Designing a nanobody against the Clp R domain of ClpB

The target is the Clp R domain of the chaperone ClpB from Brucella suis biovar 1. The site combines a helical face with a neighbouring strand and loop.

Target sequence: IEKYTERVRGFIQSAQTFALSSGNQQFTPEHILKVLIDDDEGLAASLVERAGGRVGDVRMGLQSALEKLPKVSGGNDQLYLSQPLAKVFSLAEELASKAGDSFVTVERLLTALAMEKSAKTSEILSAAGVTPTALNRVINDMRKG

Starting nanobody: EVQVVESGGGLVQPGGSLRLSCAASGFALSEDNIILGWYRQAPGNQHERVAIINSRGTTYYPDSVKGRFTISRDNAKNTGYLQMNSLKSEDTAVYYCATLEIRGFTVDLLYWGQGTQVTVSS

Predicted structure:
Amino acid sequence: IEKYTERVRGFIQSAQTFALSSGNQQFTPEHILKVLIDDDEGLAASLVERAGGRVGDVRMGLQSALEKLPKVSGGNDQLYLSQPLAKVFSLAEELASKAGDSFVTVERLLTALAMEKSAKTSEILSAAGVTPTALNRVINDMRKG
Amino acid sequence: EVQVVESGGGLVQPGGSLRLSCAASGFALSEDNIILGWYRQAPGNQHERVAIINSRGTTYYPDSVKGRFTISRDNAKNTGYLQMNSLKSEDTAVYYCATLEIRGFTVDLLYWGQGTQVTVSS
Repeated sequence: IEKYTERVRGFIQSAQTFALSSGNQQFTPEHILKVLIDDDEGLAASLVERAGGRVGDVRMGLQSALEKLPKVSGGNDQLYLSQPLAKVFSLAEELASKAGDSFVTVERLLTALAMEKSAKTSEILSAAGVTPTALNRVINDMRKG
Repeated sequence: EVQVVESGGGLVQPGGSLRLSCAASGFALSEDNIILGWYRQAPGNQHERVAIINSRGTTYYPDSVKGRFTISRDNAKNTGYLQMNSLKSEDTAVYYCATLEIRGFTVDLLYWGQGTQVTVSS
């Protein structure tokens, strides 16, 4: 967790809180992508659009996937890291390291969510027209400024 | 020692309001890794979470109480609150505060209070 920017740490906490509030015992890539896309400042949504994706399709795919997650009634007081999300975090850390970043940013986390095949988010993003290659291109263009 | 203790319950008429308090001792509610939750249990039912707040102020409520209940905390007093407005008979329950701990990417229960009774009746 110390390898992540303050902004990303905030999104992770929000996603953990969202997962708990939804009655889910597993912390999943869908929860992360949901809070990223719903953020008012819109960085992840902007990246999706600039990569040629359709944010509305991402939201619809997320809604469907989140509805299918197992729920525990009665106020779940534990949250476990799912294996797909563990892989997403490992991949995001690798991407940041390869780019020479000191910390994992929103951009690297979003790219990892698109790249990790065990994560439902890769299917959701692909179906919405977002590829890791297009994301990388958009991210590189932004960093030229 | 280390605990959370609820207070502020009581008997109230439908449409009324109550504010519950959750006093923490032995640890700080303001710590980055602490999530505060309010739960309730009516006789014969499972616990239901009615509010949750993380260290950054992000909150969630189930539809059954959204717009009527507000969770908050006062770091100077090391106390959490649940403001309950427009109370209904269905809100009658024992209310518990609980703290959860974020440990990296997992969350676990840390402390659970003894509960305070809220009764909404004519």

Residues are numbered sequentially along each chain, not by an antibody scheme. None of these binders has been made or tested, and all structures and binding effects are predictions.

Initially, the binder's CDR2 lies along the target helix from Glu6 to Ser21. CDR3 pairs with the target strand at Leu79 and sets its own Phe105 among target Ile1, Tyr4, Ile12, Leu81 and Phe89.

1. The first design puts leucine in place of the binder's Asp32 (CDR1), asparagine in place of Arg56 (CDR2) and histidine in place of Val107 (CDR3). It ranks far lower than the start. No reliable pose emerges, but losing arginine's salt bridge to target Glu6 or valine's nonpolar packing may contribute.

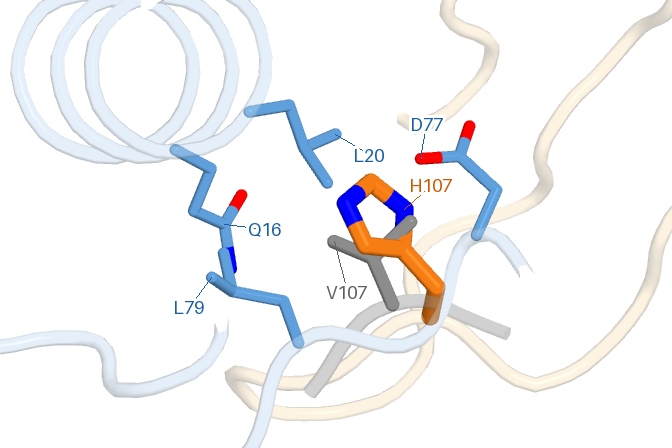
Histidine in place of Val107 near target Gln16, Leu20, Asp77 and Leu79, with the old side chain gray, the new orange and the target blue. Each close-up shows one of several predicted models, with close polar atoms joined by dashes; some don't hold up in repeat predictions, and the text doesn't count them.

2. Glutamine in place of Ile52 and phenylalanine in place of Tyr60, both in CDR2, accompany asparagine in place of Val107. Together they are expected to hurt greatly. The binder's placement is uncertain; polar amides may poorly replace two nonpolar side chains that rested on target Leu20.

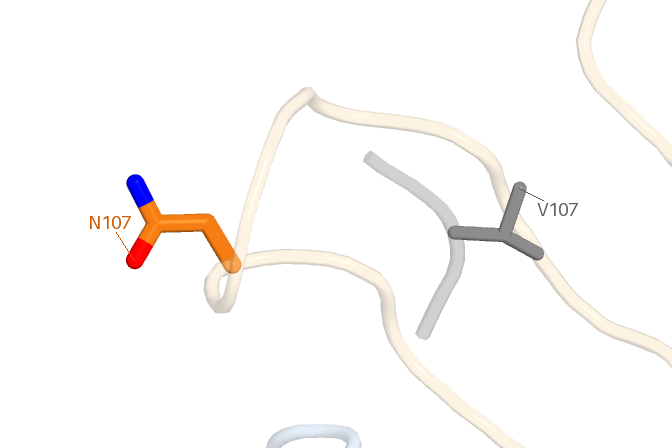
Asparagine in place of Val107, with the old binder overlaid on the new pose and no target residue near enough to draw.

3. CDR3 takes phenylalanine in place of Ile102, alanine in place of Val107 and proline in place of Leu109. This is predicted to diminish binding sharply. Phenylalanine reaches target Gln16 and Leu20, while alanine gives up valine's packing. Proline, which has no amide hydrogen, loses the backbone hydrogen bond to target Asp77, possibly loosening the loop.

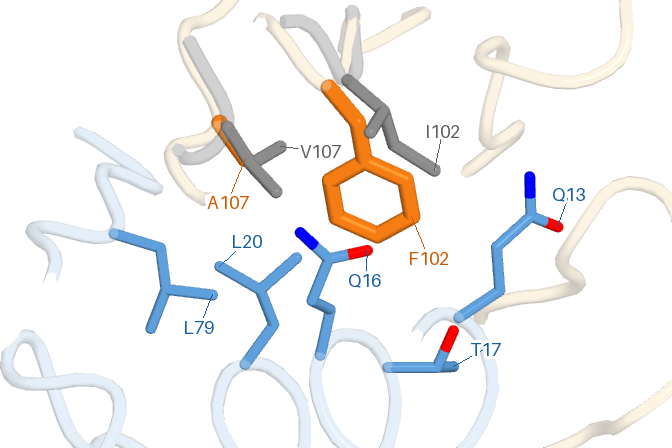
Alanine in place of Val107 and phenylalanine in place of Ile102, with target Gln13, Gln16, Leu20 and Leu79.

4. With methionine in place of Leu36 in CDR1, and aspartate in place of Thr106 and lysine in place of Asp108 in CDR3, the design ranks higher. Threonine only grazed the target strand, whereas aspartate lies against its Tyr80 and hydrogen-bonds to its Leu81 backbone. This may secure CDR3, though the changes are not separated. Methionine and lysine make little or no contact. All three are carried forward.

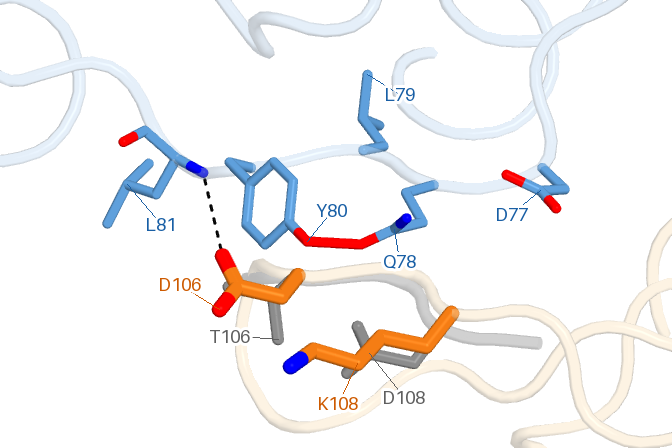
Aspartate in place of Thr106 and lysine in place of Asp108, along target Asp77 to Leu81.

5. CDR1 receives serine in place of Asp32 and arginine in place of Ile34, alongside alanine in place of Val107. Predicted binding is about unchanged, and nothing is kept. Serine and alanine preserve backbone hydrogen bonds to target Gln13 and Leu79 respectively, which may explain the tolerance despite reduced packing. Arginine finds no lasting partner.

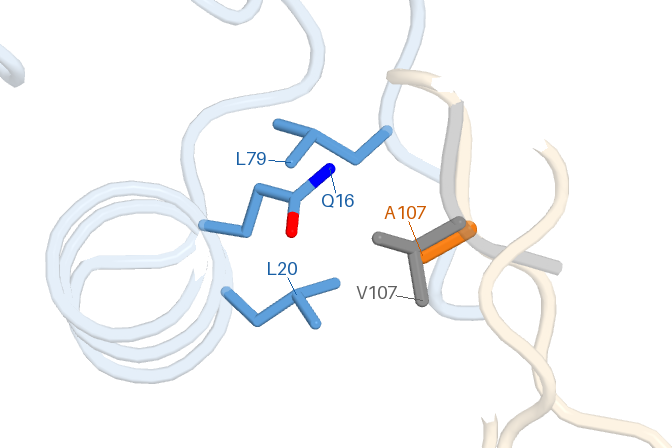
Alanine in place of Val107, with target Gln16, Leu20 and Leu79.

6. Threonine in place of Asp106 and asparagine in place of Leu110, both in CDR3, are expected to hurt. Threonine gives up the hold on target Tyr80 and Leu81. Binder position 110 has no stable contact either way, but could affect the loop's shape.

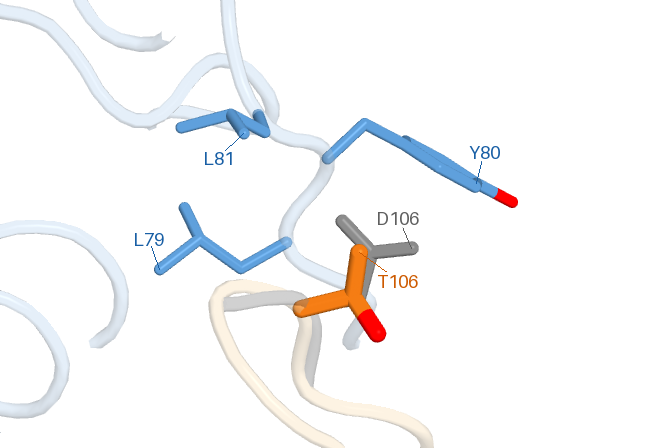
Threonine in place of Asp106, beside target Leu79, Tyr80 and Leu81.

7. Next the binder has tyrosine in place of both Arg56 and Asp106, and leucine in place of Val107. It ranks far lower than the best design so far. Tyr56 trades the salt bridge with target Glu6 for a hydrogen bond and wider packing. The CDR3 changes lose hydrogen bonds to the target backbone at Leu79 and Leu81, suggesting that bulkier residues disturb the strand pairing.

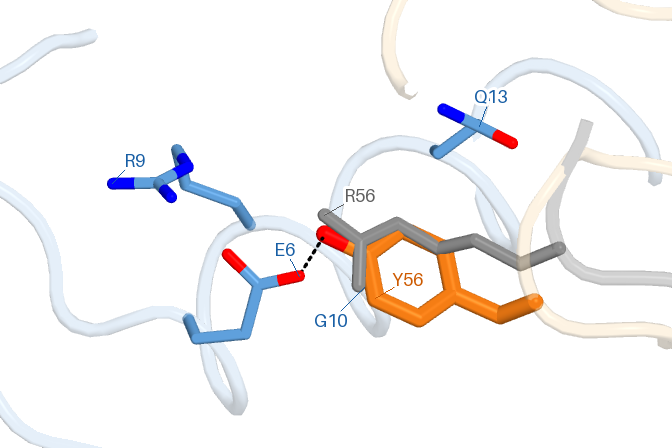
Tyrosine in place of Arg56, with target Glu6, Arg9, Gly10 and Gln13.

8. Isoleucine in place of the binder's Tyr60, with histidine in place of Val107, is predicted to diminish binding greatly. The new contacts cannot be modelled reliably. Tyrosine's ring covered target Thr17, Phe18 and Ser21, a patch isoleucine may not span, and histidine may crowd the strand.

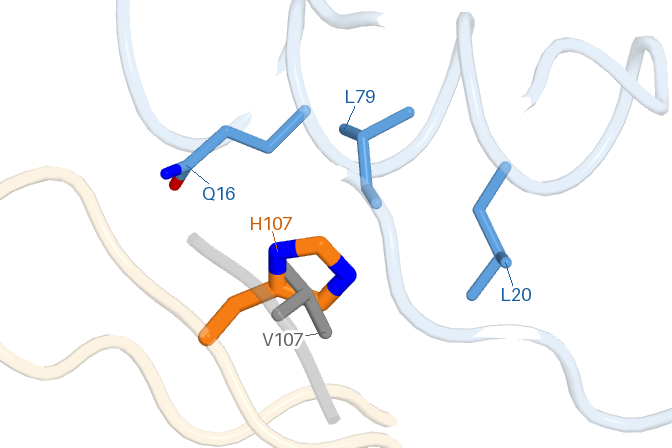
Histidine in place of Val107, with target Gln16, Leu20 and Leu79.

9. Histidine goes in place of both Ile35 in CDR1 and Asn54 in CDR2. The design ranks far lower and has no dependable pose. Asparagine hydrogen-bonded to target Thr17, which isoleucine also brushed, so two rings may not fit this close to the helix.

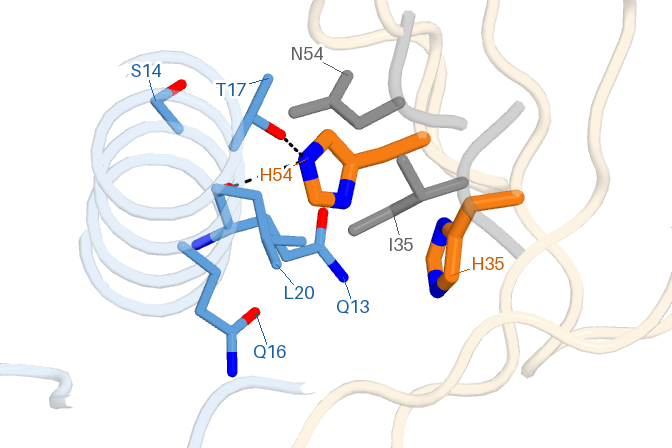
Histidines in place of Asn54 and Ile35, near target Gln13, Ser14, Thr17 and Leu20.

10. The binder takes glutamine in place of Ile52, tryptophan in place of Phe105 and valine in place of Asp106. The combination is expected to hurt badly, and its position is unresolved. Tryptophan may overfill phenylalanine's hydrophobic pocket, valine's side chain cannot hydrogen-bond to target Leu81, and glutamine brings polarity to target Leu20.

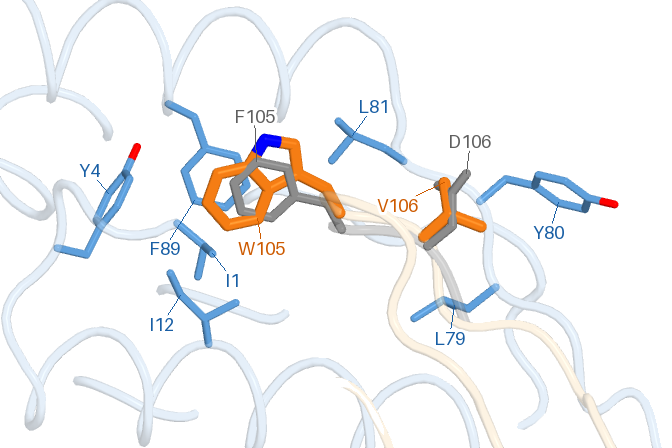
Tryptophan in place of Phe105 and valine in place of Asp106, with target Ile1, Tyr4, Ile12, Tyr80, Leu81 and Phe89.

11. A binder with tyrosine in place of Thr58, methionine in place of Phe105 and leucine in place of Val107 ranks far lower. Without a trustworthy pose, the cause is open. Candidates include losing threonine's hydrogen bond to target Ser14, removing the ring from the pocket and crowding the strand.

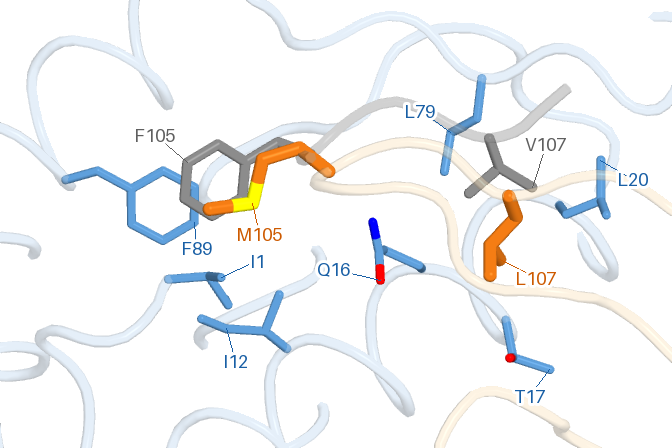
Methionine in place of Phe105 and leucine in place of Val107, with target Ile12, Gln16, Leu20, Leu79 and Phe89.

12. Methionine in place of the binder's Ile35, tyrosine in place of Ile102 and isoleucine in place of Lys108 are predicted to diminish binding steeply. Yet all gain contacts: methionine and tyrosine reach target Thr17, and isoleucine meets target Gln78 and Tyr80. Binder Asp32 and Arg49 lose hydrogen bonds, but the contacts do not readily explain so large a drop.

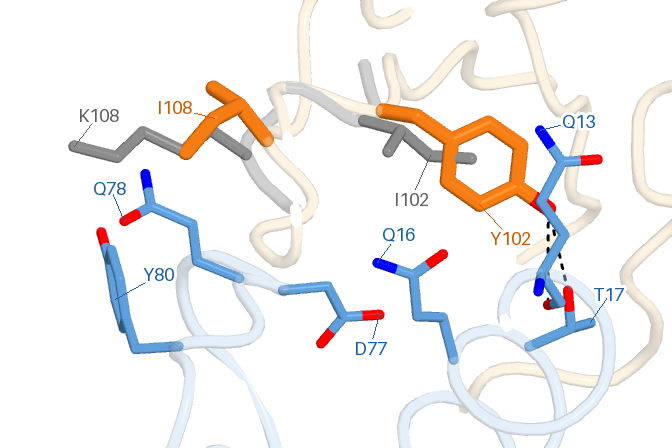
Tyrosine in place of Ile102 and isoleucine in place of Lys108, with target Gln13, Gln16, Thr17, Gln78 and Tyr80.

13. Tyrosine in place of the binder's Arg56 is paired with serine in place of Lys108. The pair is predicted to boost binding, and both are kept. Tyrosine hydrogen-bonds to target Glu6 and covers target Arg9, Gly10 and Gln13; a neutral ring may suit the surface near Arg9 better than another positive charge. Serine, like lysine, hardly meets the target. Design 7 shared this tyrosine, so its fall probably came from CDR3.

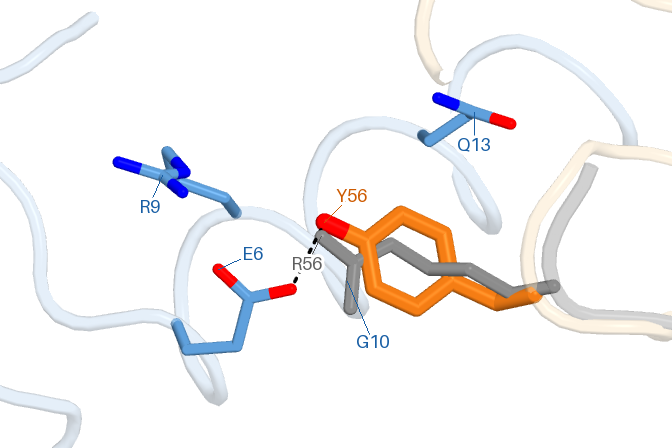
Tyrosine in place of Arg56, beside target Glu6, Arg9, Gly10 and Gln13.

14. CDR3 now has alanine in place of Leu100, threonine in place of Asp106 and asparagine in place of Leu110. It ranks lower than the best design so far. Alanine appears too short to keep leucine's contacts with target Leu20 and Asp77, threonine loses the bond to target Leu81, and asparagine makes no lasting contact.

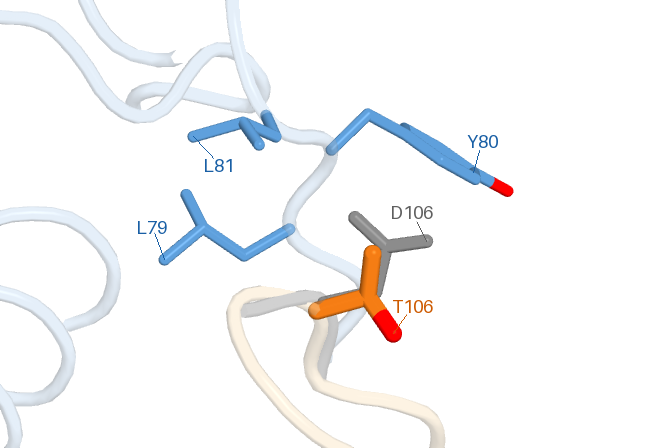
Threonine in place of Asp106, near target Leu79, Tyr80 and Leu81.

15. Serine in place of Glu31 in CDR1 joins phenylalanine in place of Leu100 and threonine in place of Asp106. These changes are expected to help, and all are kept. Phenylalanine retains the packing against target Leu20 and Asp77, perhaps filling the space better, while framework His47 gains a backbone hydrogen bond to target Gly74. Serine has no stable contact and threonine only skims the strand, so aspartate's bond is dispensable here. No single change can be credited.

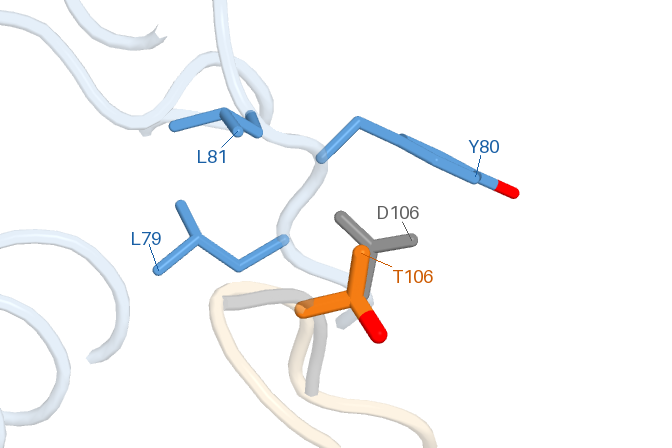
Threonine in place of Asp106, with target Leu79, Tyr80 and Leu81.

Design 15 is the best overall, ranking far higher than the start with a confidently predicted interface. It carries Ser31, Met36, Tyr56, Phe100 and Ser108, with position 106 back at threonine.

Final nanobody: EVQVVESGGGLVQPGGSLRLSCAASGFALSSDNIIMGWYRQAPGNQHERVAIINSYGTTYYPDSVKGRFTISRDNAKNTGYLQMNSLKSEDTAVYYCATFEIRGFTVSLLYWGQGTQVTVSS

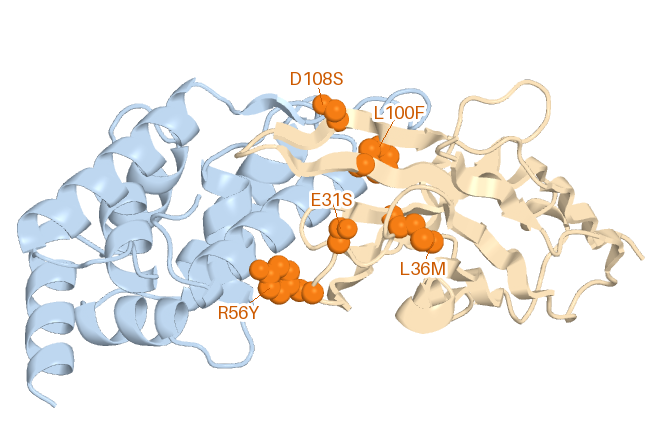
The final complex, with the target pale blue, the binder pale orange and side chains that differ from the start as orange spheres.

The predictions favor a CDR3 with Phe105 in the target's hydrophobic pocket, a large nonpolar residue at 100 against target Leu20, and a small one at 107, such as valine, whose backbone pairs with target Leu79. Binder position 106 can be aspartate or threonine. Along the helix, they favor a CDR2 with Tyr56 at target Glu6, compact polar Asn54 at target Thr17, nonpolar Ile52 on target Leu20 and aromatic Tyr60 over target Phe18. Framework Tyr39, His47 and Arg49 hold the target loop around Gly74.

The cautions all come from combined changes. In the binder, the predictions disfavor bulky or polar residues at 107, replacing Phe105, aromatic rings at 102, proline at 109, glutamine at 52 and histidines at 35 and 54.